Engineer: The target is an acylphosphatase from Lactobacillales: MRKVKMNVQGRVQGVGFRYTTKMVADRLGIYGTVKNEEDGSVTIEAAGEDEQVESFIKEIKDSPSPAGRVTYLDLQDNPWMDNRTSFDVIY

The starting binder is a nanobody: EVQLAESGGGLVEPGGSLRLSCAASGRTSNIYEVGWGRQAPGKQRELVATIRKDGTTFYVDSVKGRFTISRDNAKNTVYLQMNSLKPEDTAVYYCNAFIPVGPGRFAISWGQGTQVTVSS

Here is the predicted structure of the unmutated complex.
């Protein structure tokens, strides 16, 4: 089980990014959360099998939302992430 | 900064081939990874393939065995060779570059895209 946290910046709020991120996570079997931050960024916590987490990161970097565009990504290990059984948009 | 320019798109019949180019300029020595993605009208953007500085490649399942990503370091250009093209491959194809700017931190540069149309 690999656990990561990503903070992404760019055109990532108000463009369906959280919803499309959830769609990607559900397809790949990724658990975790996606949240808009007050500074305009989006924070993603993700957990899953190593290969699936790597694929998830690549798809987020590619900006899954048609109207969105990630221009900056901060990726960190997140070993203290709460265990989850779904991927959810949170507030 | 890094600037990216795509080329090589066009109209091709089903079963045909095209080679896309992603030419990088600027501070290209720092590029860690180049990716190709695509977007068809009214659809979600889809990752296609990536290549890392160390030569490691990745392909999504829908293009495995048909598409090949490669790099020419002398020309600062990444290629996407697309064989056995299908109508569902029709999209605007774009490249991006993943550039380290600190521990765990990356900037991403984007090209403008090139149209690929597969139709008889």
């Amino acid at each position: 089980m690999r656990k990561v946290k990503m903070n992404v910046q760019g055109r990532v709020q108000g463009v369906g990014f959280r919803y499309t991120t959830k769609m990607v996570a559900d397809r790949l079997g990724i658990y975790g959360t996606v949240k808009n931050e007050e500074d305009g960024s989006v924070t993603i916590e993700a957990a899953g099998e190593d290969e699936q987490v790597e694929s998830f990161i690549k798809e987020i970097k590619d900006s899954p939302s048609p109207a969105g565009r990630v221009t900056y990504l901060d990726l960190q290990d997140n070993p203290w992430m709460d265990n989850r059984t779904s991927f959810d948009v949170i507030y | 900064e890094v600037q990216l320019a795509e080329s090589g798109g066009g109209l091709v019949e089903p079963g045909g081939s095209l080679r896309l180019s992603c030419a990088a300029s600027g501070r290209t020595s720092n590029i860690y990874e180049v990716g190709w993605g695509r977007q068809a009208p009214g659809k979600q953007r889809e990752l296609v393939a990536t290549i890392r500085k160390d030569g490691t490649t990745f392909y999504v399942d829908s293009v495995k065995g048909r598409f090949t990503i490669s790099r020419d370091n002398a020309k600062n250009t990444v290629y996407l060779q697309m064989n056995s093209l299908k109508p569902e491959d029709t999209a605007v194809y774009y490249c991006n570059a993943f550039i380290p700017v600190g521990p765990g931190r990356f900037a991403i540069s984007w090209g403008q895209g090139t149209q690929v149309t597969v139709s008889s």

How does it sit?

Analyst: The structures and binding effects here all come from computation, and none is measured. Numbering runs sequentially along each chain, with no antibody scheme. The binder's CDR3 pairs with a target strand, with G104, F106 and I108 making backbone hydrogen bonds to L75, L73 and T71. Along a target helix, binder E33 forms salt bridges with K58 and K61, binder R52 forms one with E54, and binder N96 hydrogen-bonds to D62. In the framework, R45 bonds to the backbone of the target loop from S63 to G68, while L47 and W110 rest against target D62.

Engineer: What does R52F do in the binder's CDR2?

Analyst: The modelled interaction gets much weaker, and the mutant has no reliable placement. Phenylalanine cannot replace the salt bridge to target E54. That pairing probably outweighs any repulsion between the arginine and nearby target K58.

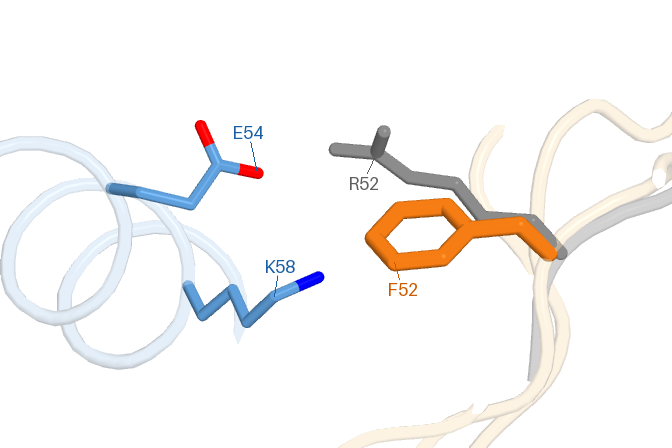
R52F laid onto the earlier design's pose, with the old side chain gray, the new one orange and target E54 and K58 blue. Here and below, any dashes link polar atoms that lie close in one sampled model; the text goes by what most predictions agree on, which may be fewer bonds.

Engineer: And P100Y with I108V, both in CDR3?

Analyst: Predicted binding is essentially unchanged, so neither is kept. Position 100 has no consistent target contact either way. Valine, like isoleucine, touches target K61, V70 and T71 and bonds to the T71 backbone. Elsewhere, binder R45 loses its bond to S63, and L47 its packing against D62.

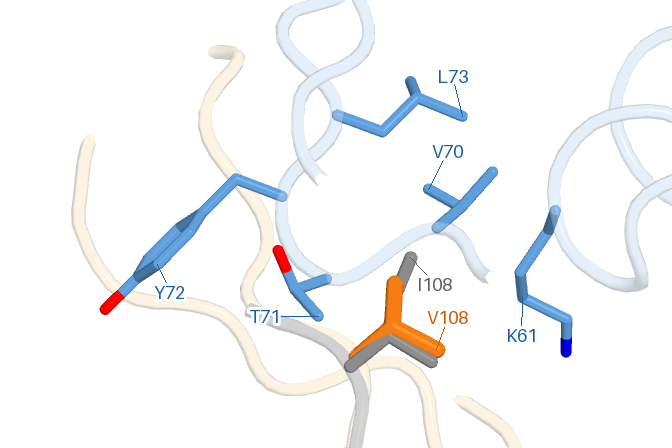
I108V with target K61, V70, T71, Y72 and L73.

Engineer: What about N96G with A107M?

Analyst: The pair is predicted to be very harmful, leaving the docking uncertain. Glycine gives up the hydrogen bond to target D62, and methionine adds bulk where alanine only grazes target T71 and Y72. Either could be responsible.

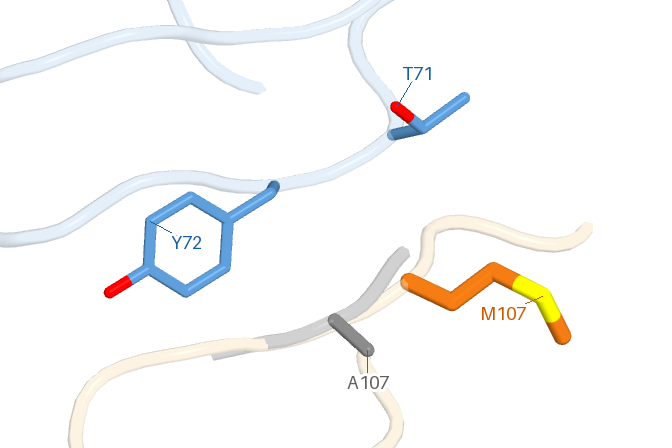
A107M with target T71 and Y72.

Engineer: How does F106L fare?

Analyst: Predicted affinity is far lower, with no dependable binding geometry. Binder F106 bonds to target L73 through its backbone, which leucine could also do, so the contacts don't explain this. The ring may help shape CDR3.

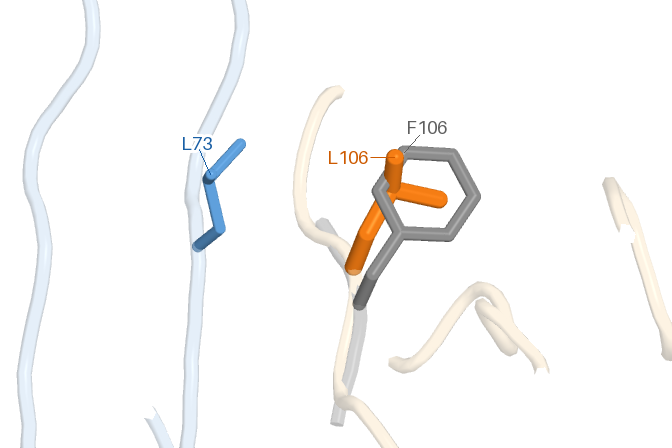
F106L with target L73.

Engineer: Suppose E33Q in CDR1 is combined with R52G?

Analyst: Predicted binding is greatly reduced, and no trustworthy pose emerges. The substitutions remove the charges that pair with target K58, K61 and E54. That suggests the helix favors charged partners, though the two effects can't be separated.

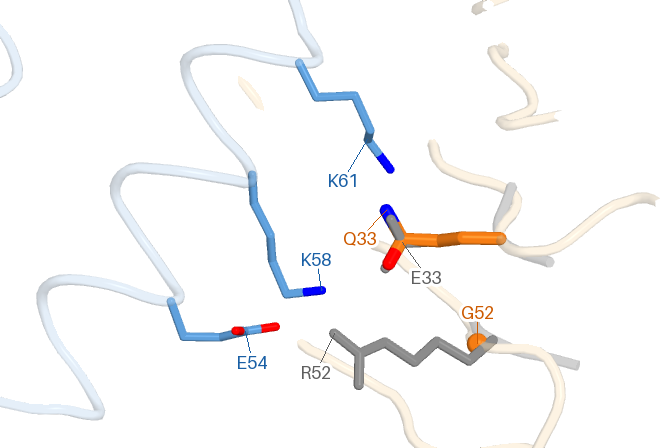
E33Q and R52G laid onto the earlier design's pose, with target E54, K58 and K61.

Engineer: And E33Q with G104I?

Analyst: The modelled interaction gets weaker. Neutral glutamine only brushes target K58 and K61, where glutamate forms salt bridges. Isoleucine keeps the backbone bond to L75 and adds contact with D74 and Q76, but binder Q39, Q44 and R45 lose packing against P66, T20 and D62. The missing charge is a plausible cause, though it isn't isolated.

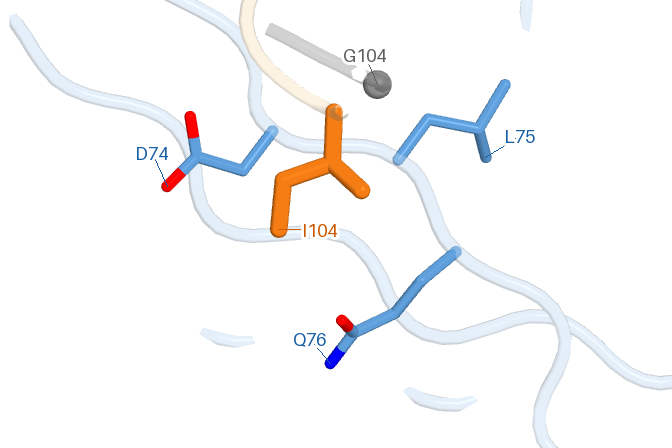
G104I with target D74, L75 and Q76.

Engineer: What happens with T56S in CDR2 plus I108V?

Analyst: Predicted binding is improved, and this mutant becomes the working design. Neither threonine nor serine at 56 steadily touches the target. The smaller valine keeps the T71 backbone bond and the packing against V70 and T71, though here it misses K61. These contacts don't account for the gain, and since I108V also appears in a neutral pair, neither substitution can take the credit.

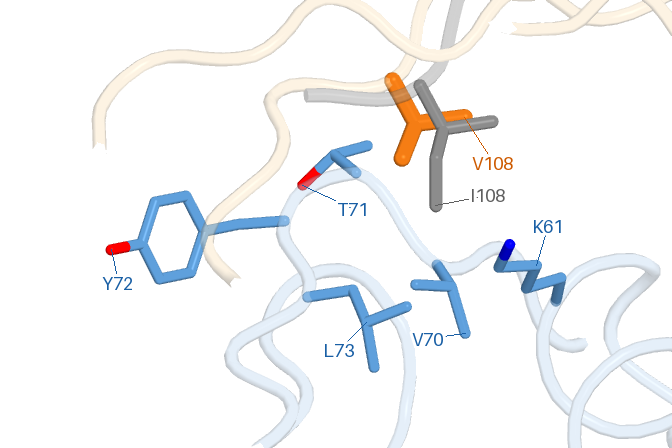
I108V with target K61, V70, T71, Y72 and L73.

Engineer: On that background, what does F106T do?

Analyst: It is predicted to be very harmful, and the binder's position becomes unclear. Threonine generally suits strands and could still offer its backbone to target L73. As with leucine, the absent ring may be the trouble.

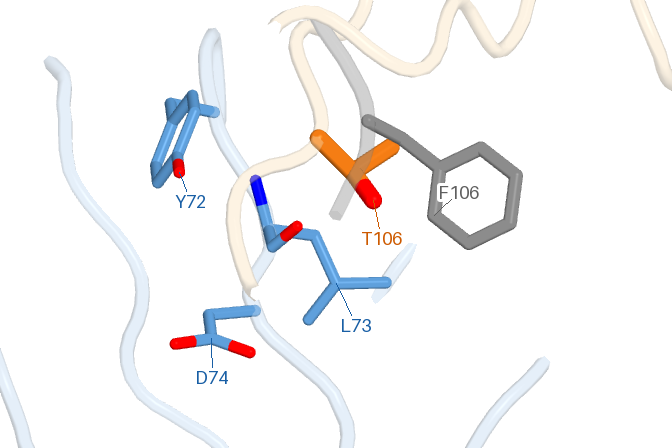
F106T laid onto the earlier design's pose, with target Y72, L73 and D74.

Engineer: How about R52Q with G104L?

Analyst: Predicted affinity drops sharply. Glutamine loses the salt bridge to target E54 and hardly reaches K58. Leucine retains the L75 backbone bond and adds contact with Q76. The result fits a need for positive charge at 52, although leucine may contribute.

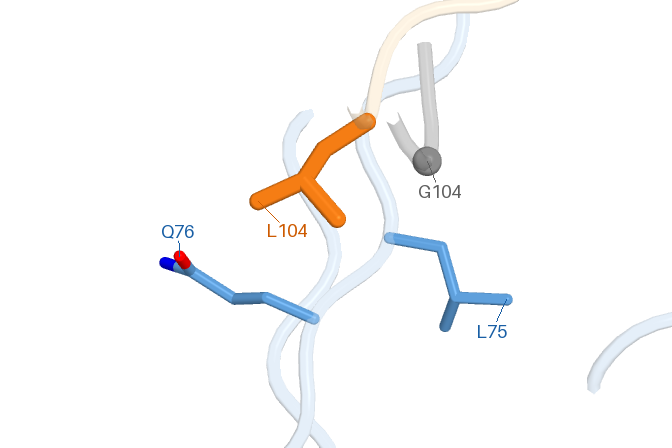
G104L with target L75 and Q76.

Engineer: And R105I in CDR3?

Analyst: Predicted binding is reduced. Both side chains lie against target Y72 and D74, so the contacts offer no clear cause. A long, positive side chain may suit the acidic D74 better than a hydrophobic one.

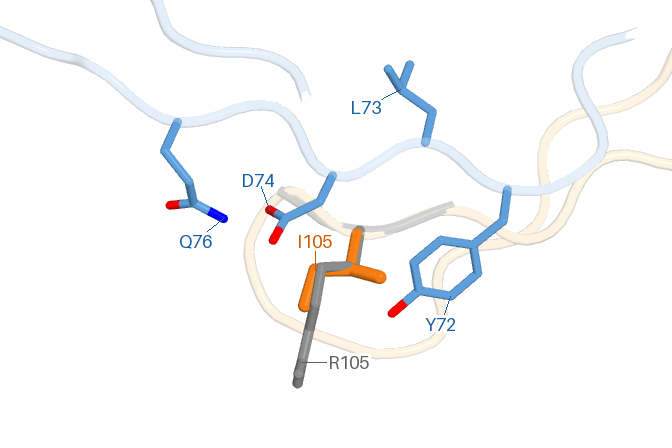
R105I with target Y72, L73, D74 and Q76.

Engineer: What about F98M with V108Y?

Analyst: The modelled interaction becomes far weaker, without a convincing arrangement of the two proteins. In the working design, binder F98 leans on target K61, and V108 fits against V70 and T71. Tyrosine may crowd that spot, but methionine's share is unknown.

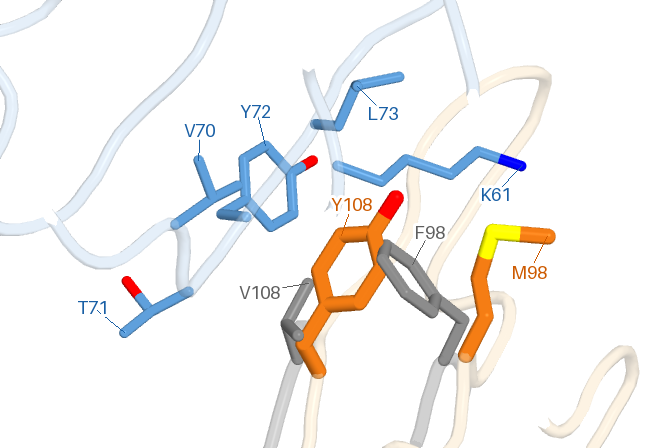
V108Y and F98M with target K61, V70, T71, Y72 and L73.

Engineer: And V108L alone?

Analyst: Predicted affinity is much lower, again with unresolved docking. Valine and isoleucine both support the backbone bond to target T71, and both branch at the beta carbon, which favors strand geometry. Leucine and tyrosine don't, so shape probably matters more here than hydrophobicity.

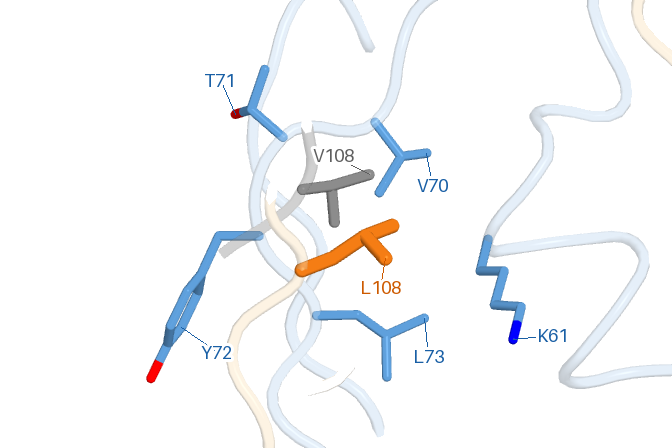
V108L with target K61, V70, T71, Y72 and L73.

Engineer: What does P103R do in CDR3?

Analyst: Predicted binding is heavily reduced. The proline's backbone hydrogen-bonds to target Q76, whereas arginine loses that bond and only skims D74. Proline's rigidity may hold the loop in a shape that suits the strand.

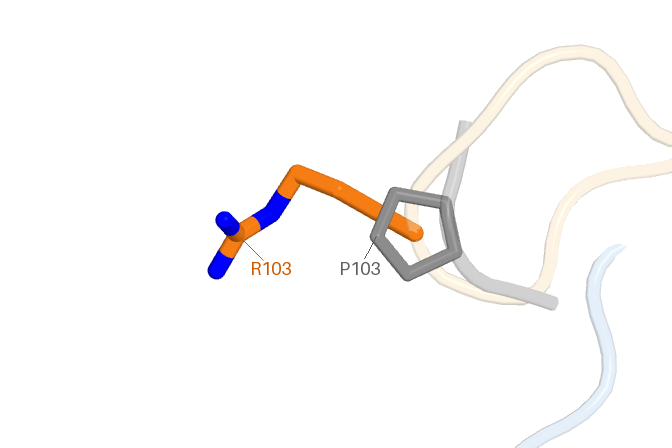
P103R, with no target residue close enough to be drawn.

Engineer: How does F98L fare?

Analyst: It is predicted to be very helpful and joins the working design. Leucine keeps the contact with target K61, and binder N96 now nestles against that lysine too. Perhaps the smaller side chain lets the neighborhood settle closer while still covering the lysine's hydrocarbon stem.

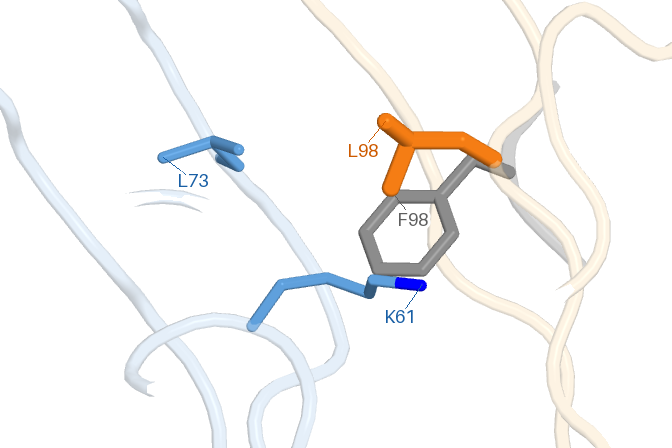
F98L with target K61 and L73.

Engineer: From there, what about F106H?

Analyst: Predicted affinity is lower. Histidine keeps the backbone pairing with target L73 and adds a hydrogen bond to that backbone. However, binder R45 loses packing against P64, N96 loses it against K61, and Y94 no longer bonds to D62. The pose survives, unlike with leucine or threonine on earlier backgrounds, suggesting that a ring helps and a larger, nonpolar one suits better.

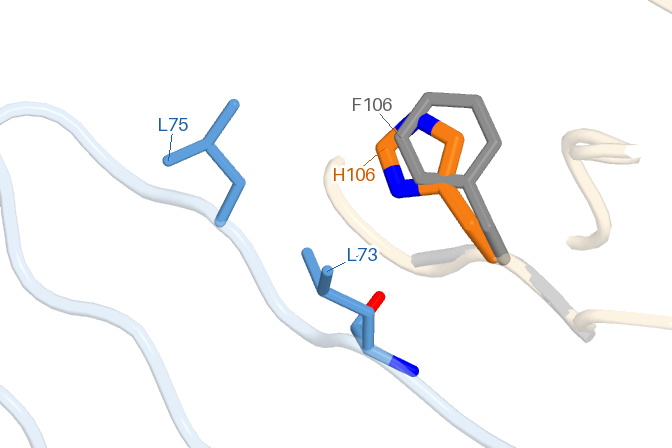
F106H with target L73 and L75.

Engineer: And F58D in CDR2 with G104W?

Analyst: The modelled interaction gets much weaker. Aspartate trades phenylalanine's packing against target S55 and K58 for a salt bridge with K58, while binder E33 loses its own bridge to that lysine. Tryptophan keeps the L75 bond and touches Q76. Binder R105 gains a hydrogen bond to Q9 and a salt bridge with D74, and A107 meets Y72, but R45 loses its backbone bond and packing with P64. The new contacts may come at the expense of the original fit, with either substitution to blame. Neither is kept.

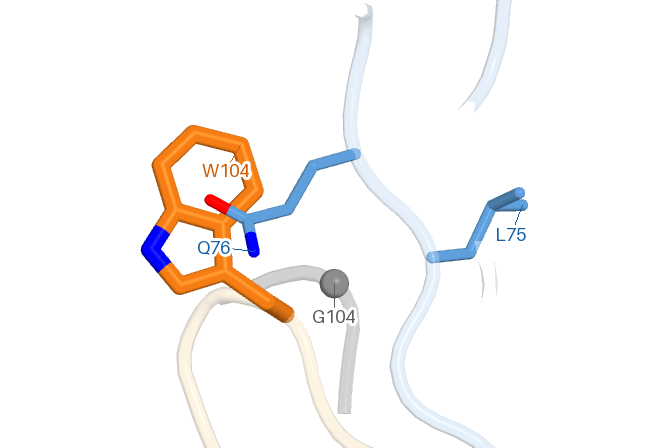
G104W with target L75 and Q76.

Engineer: Which design is best overall?

Analyst: The one carrying T56S, I108V and F98L, with a confidently modelled interface and predicted binding far stronger than at the start: EVQLAESGGGLVEPGGSLRLSCAASGRTSNIYEVGWGRQAPGKQRELVATIRKDGSTFYVDSVKGRFTISRDNAKNTVYLQMNSLKPEDTAVYYCNALIPVGPGRFAVSWGQGTQVTVSS

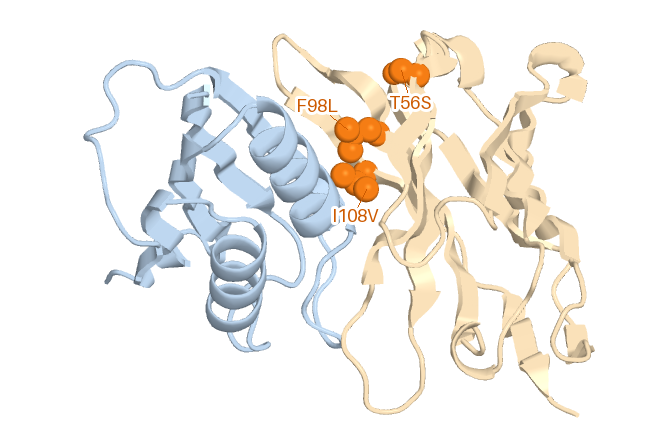
The whole final complex, with the target pale blue, the binder pale orange and the side chains that differ from the start as orange spheres.

Engineer: So what does this target want from a binder?

Analyst: The predictions favor backbone pairing with the target strand from T71 to Q76, using a CDR3 with proline at 103, arginine at 105, phenylalanine at 106 and a beta-branched residue at 108. Glycine remains the choice at 104, though its bulky replacements only appear alongside other substitutions.

On the helix, they favor positive R52 facing target E54, negative E33 facing K58 and K61, and leucine over phenylalanine at 98 beside K61. The best design also keeps F58 against target K58, Y94 and N96 bonded to D62, and R45 and W110 engaging the loop from S63 to the start of the strand, although R45, Y94 and W110 are never varied.

The predictions argue against removing those complementary charges, losing the ring at 106, or placing leucine at 108. They also caution against choosing a substitution just because it adds a contact, since several mutants gain contacts and still have lower predicted affinity.